# Fitting a minibinder to a Hyphomicrobiales toxin

This site on a toxin from Hyphomicrobiales mixes aromatic and aliphatic side chains with amides and charges. A binder has to cover the oily patches while leaving the polar groups a partner or access to water.

Target sequence: MRNFFLSIDAETDIQDIYIFSEEKWGEQQAQTYVYDLYEAFNTIGDNPRMGRLRRELGDGIRSLPHGSHVVFFMEWQGETAIMRVLHKSRDYEELFETYNPAPSIKSSKYGK

Starting binder, 68 residues: MTVFVFYDGRLYRVELVEAEDDEDFLRRADVVGMEDPEGGEELVDALRADPELLARVRELFREARRRR

The two are predicted to dock like this:
Amino acid sequence: MRNFFLSIDAETDIQDIYIFSEEKWGEQQAQTYVYDLYEAFNTIGDNPRMGRLRRELGDGIRSLPHGSHVVFFMEWQGETAIMRVLHKSRDYEELFETYNPAPSIKSSKYGK
Amino acid sequence: MTVFVFYDGRLYRVELVEAEDDEDFLRRADVVGMEDPEGGEELVDALRADPELLARVRELFREARRRR
């Protein structure tokens, strides 16, 4: 069932989202949002070709919107790596122009 | 302070006010499985057995504090 893992950068993104959401909407709503993101990751892991293929951002990068954020993911050694969870307002082309996911993926305890 | 830990494909919520060292952390941290609230013991056992995992979780708390 758990056919996905989080990069270190994605873990950090989720902590940032929680901190912001808790301050803005309170603990219960922030926790619910993080749980809903987790369910979205499970869905992506079960269906790794869902979402939009984002060739302009890099080979194999896919995206799926979720609430105020977009989940970026790719296949890594037979598993689905959640690369980043970024706010909808971000300039993804600028961000991914210099972004190399390999160190964040390789540093993950569950990455290869 | 609250952080979220993904371990063995499951999501855990870890709450802690503060801890002096690793043993204090393990004693004081409130660990709850998000899919199964009683499942927190699996992560606590893993943290006791795996110093690298414990260090990573403690780093998540330090990073969260810096962002506040």
């Amino acid at each position: 069932m758990r056919n996905f893992f989080l990069s270190i950068d994605a873990e950090t993104d989720i902590q940032d989202i929680y901190i912001f959401s808790e301050e803005k909407w309170g603990e219960q709503q922030a926790q619910t949002y993080v749980y809903d993101l987790y369910e979205a990751f499970n869905t992506i892991g079960d269906n790794p070709r869902m979402g939009r293929l984002r060739r302009e951002l890099g080979d194999g990068i896919r995206s799926l919107p979720h609430g105020s954020h977009v989940v970026f993911f790719m296949e890594w050694q037979g598993e689905t790596a959640i690369m980043r969870v970024l706010h909808k307002s971000r300039d993804y082309e600028e961000l991914f122009e210099t972004y190399n996911p390999a160190p964040s993926i390789k540093s993950s305890k569950y990455g290869k | 302070m609250t952080v979220f830990v993904f371990y063995d494909g499951r999501l855990y919520r870890v709450e802690l006010v503060e801890a002096e060292d690793d043993e204090d952390f393990l004693r004081r941290a409130d660990v709850v499985g998000m899919e199964d609230p009683e499942g927190g013991e699996e992560l606590v056992d893993a943290l006791r057995a795996d110093p690298e995992l414990l260090a990573r979780v403690r780093e998540l708390f330090r990073e969260a504090r810096r962002r506040r």

All structures and binding effects here come from computation rather than experiment. Each step makes one or two swaps in the running best binder, and only improvements carry forward.

## Arg13His

Does Arg13His improve complementarity with the target?

Result: No, predicted binding worsens. Arg13, on the binder's second strand, lies against target Gln31 and hydrogen-bonds to it. Histidine may be too short to do likewise, though the variant cannot be placed reliably.

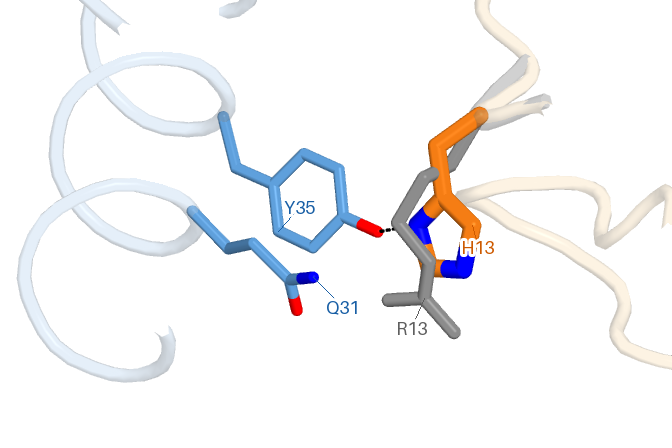
Arg13His near target Gln31 and Tyr35, with the old side chain gray, the new one orange and target residues blue. Each close-up shows one of several predicted models, with close polar atoms joined by dashes; the text follows the consensus of the predictions, so the two can differ.

## Glu35Asp

Before I order Glu35Asp, does it hurt binding?

Result: No, it is predicted to be essentially neutral, and Glu35 stays. In this binder loop, either acid forms a salt bridge with target Arg2, hydrogen-bonds to Tyr38 and sits near the like-charged Glu39.

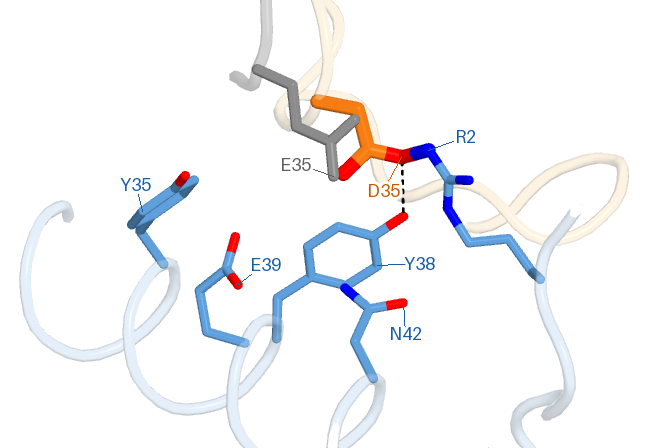
Glu35Asp beside target Arg2, Tyr38 and Glu39.

## Phe4Gln and Glu35Met

May I ask whether Phe4Gln with Glu35Met loosens the binder's hold?

Result: Yes, the modelled hold is reduced. The binder gives up a first-strand ring that covers target Tyr18, Gln31 and Val34, and the acid paired with target Arg2. No dependable pose emerges, and either swap could be responsible.

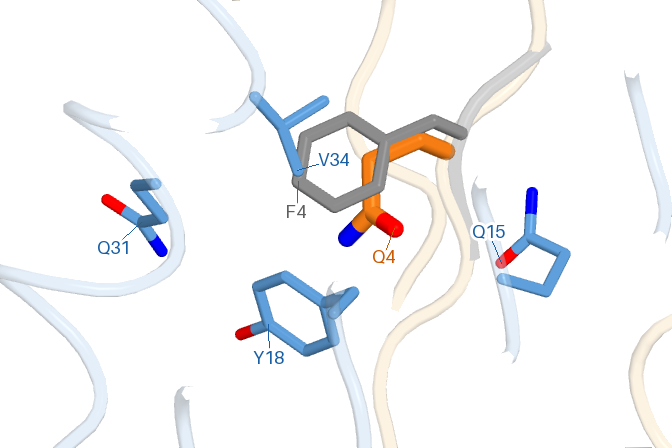
Phe4Gln among target Gln15, Tyr18, Gln31 and Val34.

## Phe6Asn and Arg67Ala

What affinity change is expected from Phe6Asn with Arg67Ala?

Result: A decrease. Binder Phe6, on the first strand, rests against target Leu6 and Tyr38, while binder Arg67, on the third helix, pairs with target Asp16. The new pose is uncertain, but losing oily contact, a salt bridge or both could explain the drop.

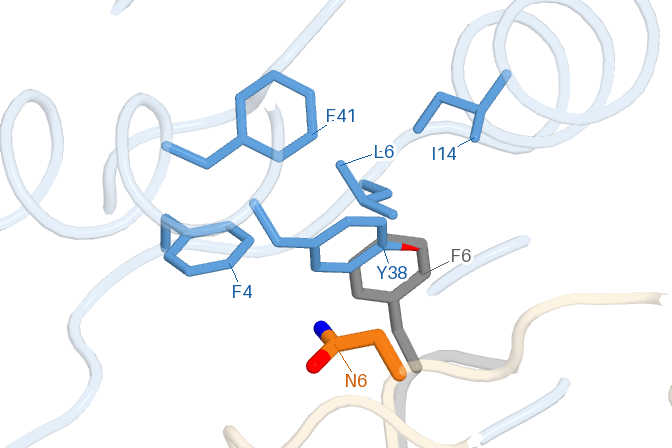
Phe6Asn near target Leu6, Tyr38 and Phe41.

## Phe4Gln and Ala64Val

Does Phe4Gln with Ala64Val improve the fit?

Result: Yes, predicted binding improves, and both swaps enter the running best. Binder Gln4 keeps the backbone hydrogen bond to target Gln15 and the contact with Tyr18. On the third helix, alanine only grazes target Ile19, whereas the larger valine meets Gln15. The binder also shifts, bringing its Leu11 against target Val34, so neither swap can claim the gain alone.

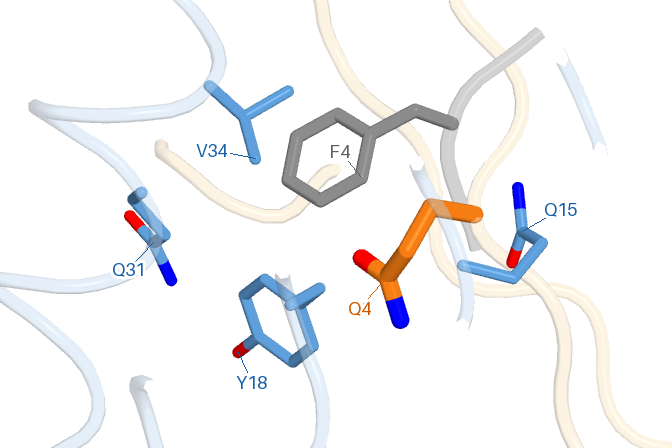
Phe4Gln with target Gln15, Tyr18, Gln31 and Val34.

## Thr2Ile and Arg10Leu

Before Thr2Ile and Arg10Leu go on the order sheet, do they hurt binding?

Result: Yes, predicted binding suffers badly. Before and after, binder strand position 2 has no lasting contact and position 10 only brushes target Tyr35. The contacts do not explain the loss.

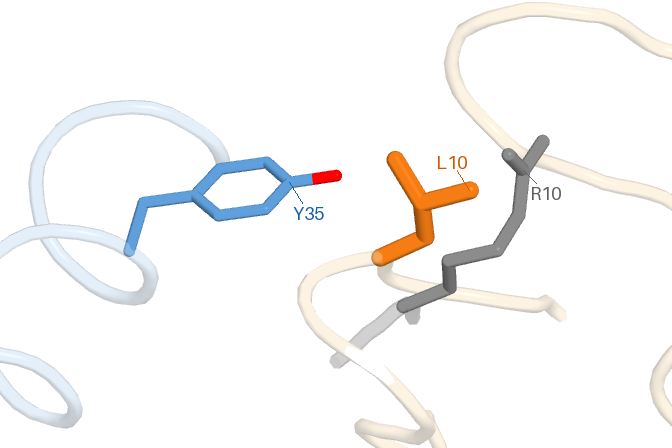
Arg10Leu beside target Tyr35.

## Gln4Phe and Leu53Phe

Would Gln4Phe with Leu53Phe weaken the hold?

Result: Yes, the computed hold weakens. Binder Phe4 reaches target Val34, but on the third helix Phe53 loses leucine's contact with target Tyr110. The pose shifts, costing binder Leu11 its contact with target Val34 and its backbone hydrogen bond to Tyr35, which may outweigh the gains.

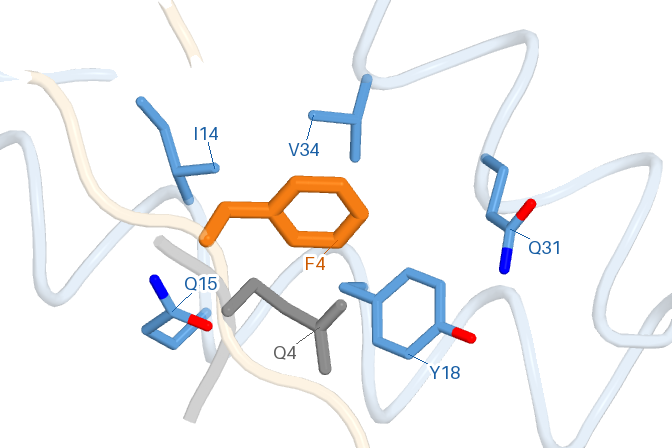
Gln4Phe near target Gln15, Tyr18 and Val34.

## Arg10Trp and Arg56His

What is the expected affinity change for Arg10Trp with Arg56His?

Result: A large decrease, with no trustworthy pose. Arg56, on the binder's third helix, forms a salt bridge with target Glu11, bonds to the target backbone and lies along Ile8 and Tyr110. Histidine, shorter and mostly neutral, probably cannot match this, although replacing binder Arg10 may also matter.

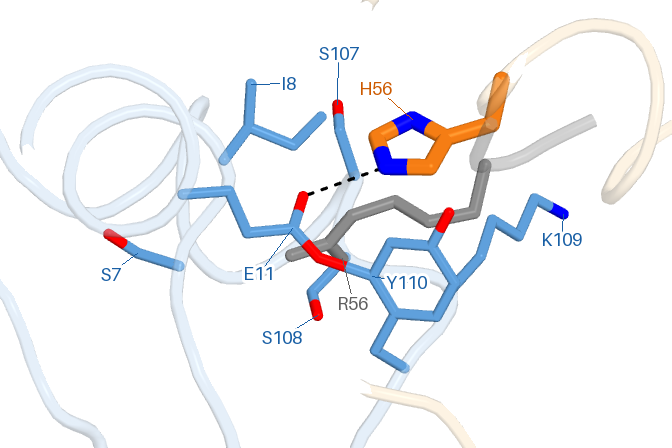
Arg56His among target Ile8, Glu11 and Tyr110.

## Arg10Tyr and Leu53Ile

Do Arg10Tyr and Leu53Ile improve complementarity?

Result: No, predicted binding worsens sharply. Binder Tyr10 finds no steady partner, while Ile53 touches target Lys109 and Tyr110. Elsewhere, the third helix loses contacts with target Ile8 and Asp9. Replacing binder Arg10 again accompanies a steep drop, hinting at a role its contacts do not reveal.

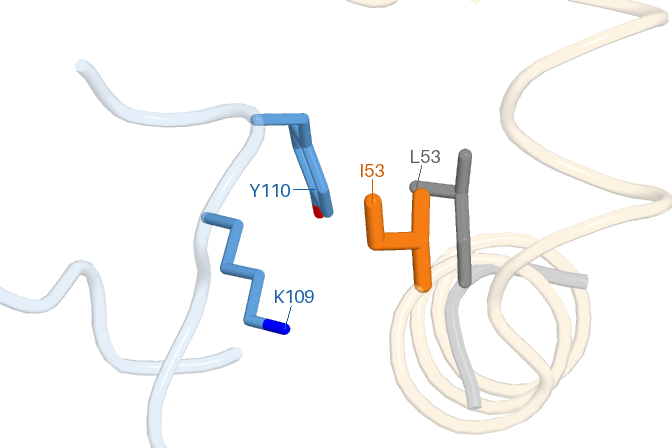
Leu53Ile beside target Lys109 and Tyr110.

## Phe6Ile and Leu53Phe

Before I order Phe6Ile with Leu53Phe, does the pair hurt binding?

Result: No, it is predicted to help, and both swaps carry forward. Binder Phe6 touches target Arg2, Tyr35 and Tyr38; in a shifted pose, Ile6 nestles among target Phe4, Leu6, Tyr38 and Phe41. A compact, branched side chain plausibly suits this hydrophobic cluster. Binder position 53 moves from target Tyr110 to Lys109 and may contribute too.

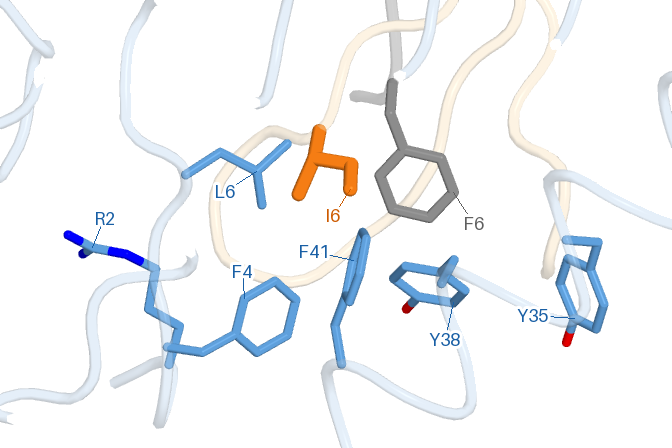
Phe6Ile among target Phe4, Leu6, Tyr38 and Phe41.

## Thr2Ile and Ile6Pro

If I may ask, do Thr2Ile and Ile6Pro reduce the hold?

Result: Yes, the predicted hold is greatly reduced, and the pose becomes uncertain. In the running best, Thr2 touches target Tyr18 and Ile6 occupies the hydrophobic cluster. Proline lacks a backbone NH and may distort the strand carrying both.

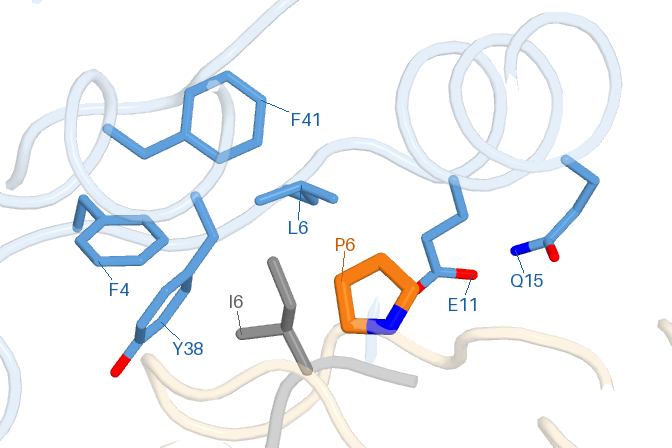
Ile6Pro laid onto the earlier design's pose, near target Phe4, Leu6, Tyr38 and Phe41.

## Asp8Trp and Leu11Val

How is affinity expected to change with Asp8Trp and Leu11Val?

Result: It falls steeply, leaving no reliable pose. Binder Leu11, on the second strand, spans target Val34, Tyr35 and Tyr38, and valine may fall short. Tryptophan could also crowd the binder loop where Asp8 skims target Arg2 and Tyr110.

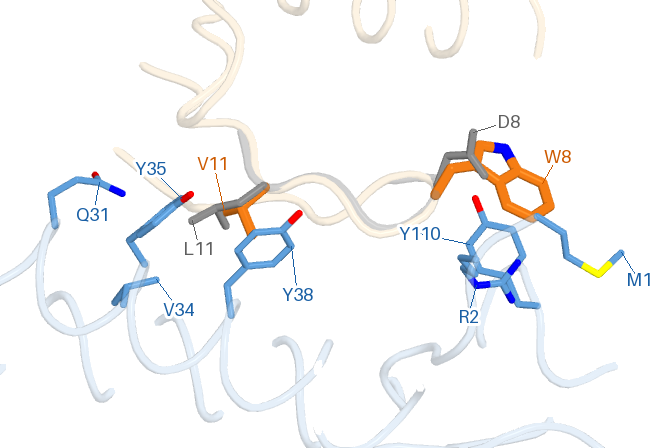
Leu11Val and Asp8Trp laid onto the earlier design's pose, near target Arg2, Val34, Tyr38 and Tyr110.

## Leu11Phe

Does Leu11Phe make the interface more complementary?

Result: No, modelled binding is far worse. The ring reaches target Gln31 but leaves Tyr38. The binder shifts, and its Gln4 loses contact with target Ile14 and its hydrogen bond to Gln31. Phenylalanine seems to be a poorer shape here than leucine.

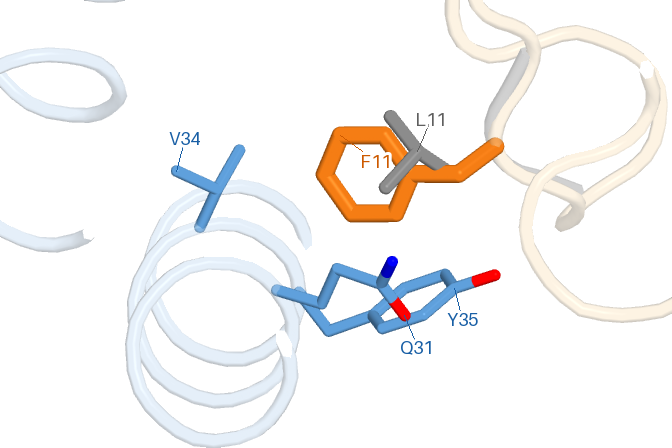
Leu11Phe near target Gln31, Val34 and Tyr35, with the old binder laid onto the new pose.

## Tyr7Phe and Val64Gly

Before ordering Tyr7Phe with Val64Gly, should I expect harm to binding?

Result: Yes, predicted binding suffers greatly, with no clear pose. Binder Tyr7, a first-strand neighbour of target Lys109, loses its hydroxyl. Glycine removes the side chain resting on target Gln15 and Ile19 and may loosen the helix. These effects cannot be separated.

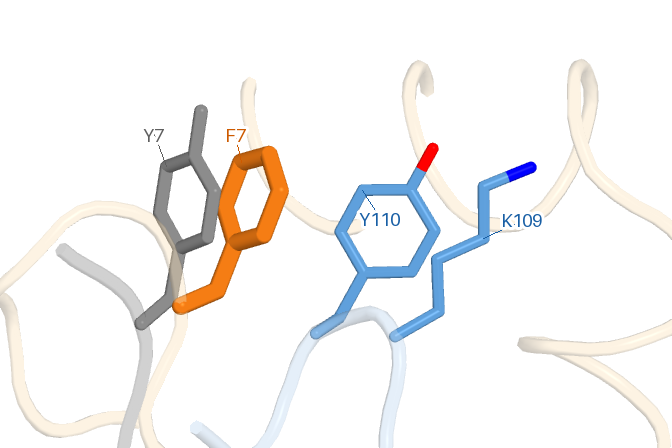
Tyr7Phe beside target Lys109 and Tyr110.

## Gln4Phe and Ile6Pro

Do Gln4Phe and Ile6Pro loosen the binder's grip?

Result: Yes, the computed grip is much weaker, and placement is unreliable. Phenylalanine cannot make binder Gln4's side-chain hydrogen bond to target Gln31. Proline, which again replaces the isoleucine in the hydrophobic cluster, may disrupt the strand.

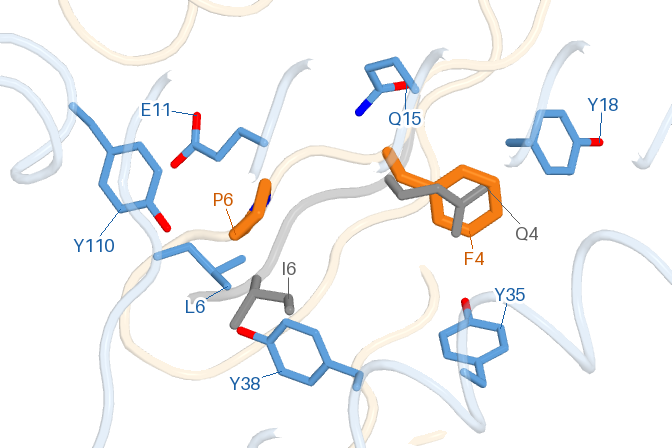
Gln4Phe and Ile6Pro near target Leu6, Gln15, Tyr18 and Tyr38.

## Gln4Phe

What affinity change is expected from Gln4Phe alone?

Result: An increase, so Phe4 returns to the running best. It gives up target Ile14 and Gln31 but keeps Tyr18, Val34 and the backbone hydrogen bond to Gln15. Binder Arg13 takes over bonding to target Gln31. The ring probably covers the oily patch better while arginine satisfies the amide.

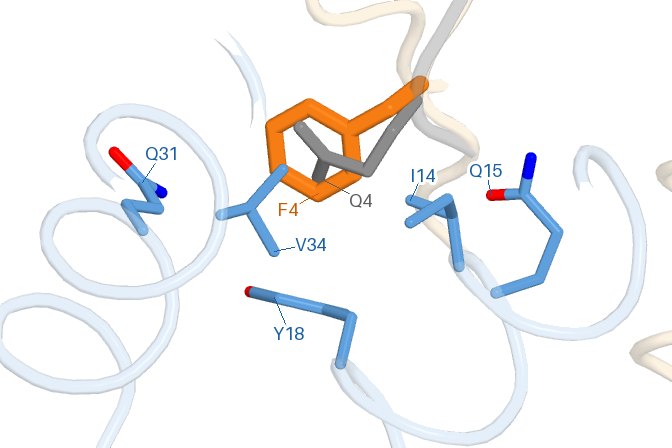
Gln4Phe among target Gln15, Tyr18, Gln31 and Val34.

## Phe4His and Ile6Lys

Do Phe4His and Ile6Lys improve the fit?

Result: No, predicted binding is much poorer, without a convincing pose. Histidine offers target Tyr18 and Val34 a more polar ring, and lysine would bring charge into the hydrophobic cluster. Either may be costly to remove from water.

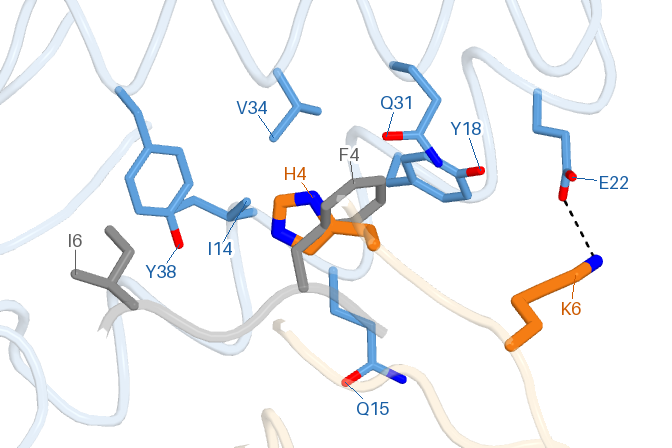
Phe4His and Ile6Lys near target Tyr18, Val34 and Tyr38.

## Leu11Phe alongside binder Phe4

Before I order Leu11Phe in this running best, does it hurt binding?

Result: Yes, computed binding suffers heavily. Like leucine, the ring touches target Val34, Tyr35 and Tyr38, so the contacts leave the loss unexplained. The repeated result suggests that its bulk or shape fits poorly.

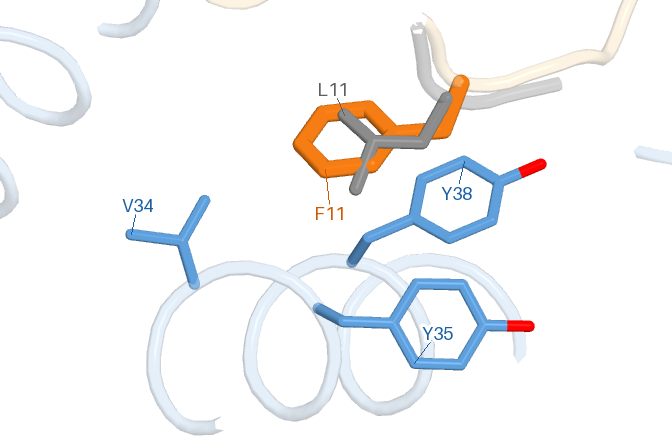
Leu11Phe against target Val34, Tyr35 and Tyr38.

## Thr2Gly and Phe53Leu

May I ask whether Thr2Gly with Phe53Leu reduces the hold?

Result: Yes, the predicted hold is reduced. Glycine loses threonine's contact with target Tyr18, while either residue at binder position 53 touches target Tyr110. Binder Leu11 and Arg13 also let go of target Val34 and Gln31, respectively. Looser strand packing may be the cause, though neither swap is isolated.

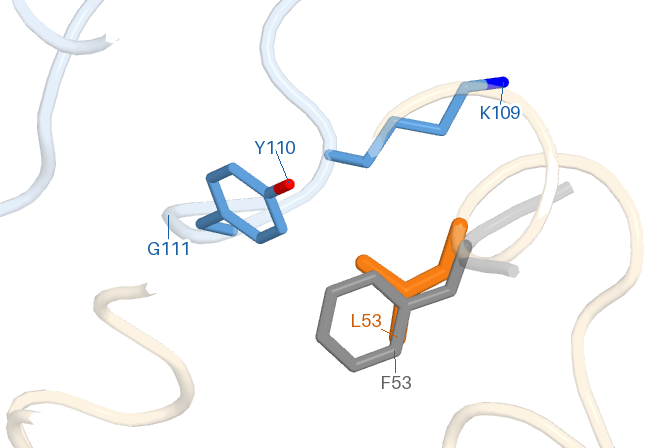
Phe53Leu near target Lys109, Tyr110 and Gly111.

## What this target wants

The overall best design comes from the lone Gln4Phe step. It differs from the start by Phe6Ile, Leu53Phe and Ala64Val, and is predicted to bind far better, with a confidently modelled interface.

Final sequence: MTVFVIYDGRLYRVELVEAEDDEDFLRRADVVGMEDPEGGEELVDALRADPEFLARVRELFREVRRRR

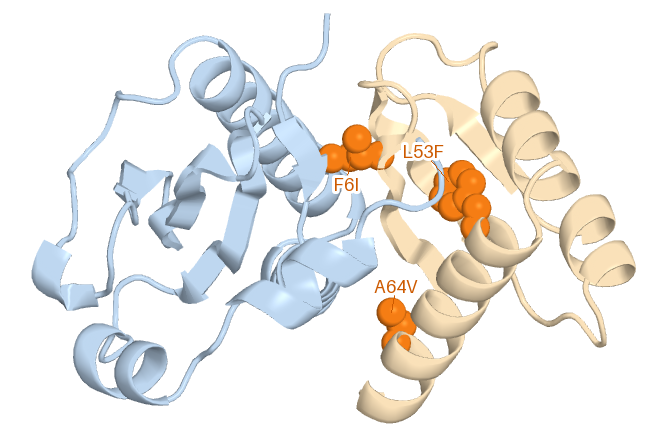
The whole final complex, with the target pale blue, the binder pale orange and side chains that differ from the start as orange spheres.

On the binder's strands, the predictions favor hydrophobic side chains of particular sizes: phenylalanine at 4 against target Tyr18 and Val34, isoleucine at 6 among target Phe4, Leu6, Tyr38 and Phe41, and leucine at 11 across target Val34, Tyr35 and Tyr38. On the third helix, they favor phenylalanine at 53 beside target Tyr110 and valine at 64 against target Gln15 and Ile19. Support for positions 6, 53 and 64 comes only from paired swaps.

Around this core, the favored design uses long arginines at 13, 56 and 67 to reach target Gln31, Glu11 and Asp16, respectively. Either acid serves at binder position 35.

The predictions argue directly against phenylalanine at binder position 11 and histidine at 13. Paired swaps also caution against proline or polar residues at 6, glycine at 64, and replacing binder Thr2 or Arg10.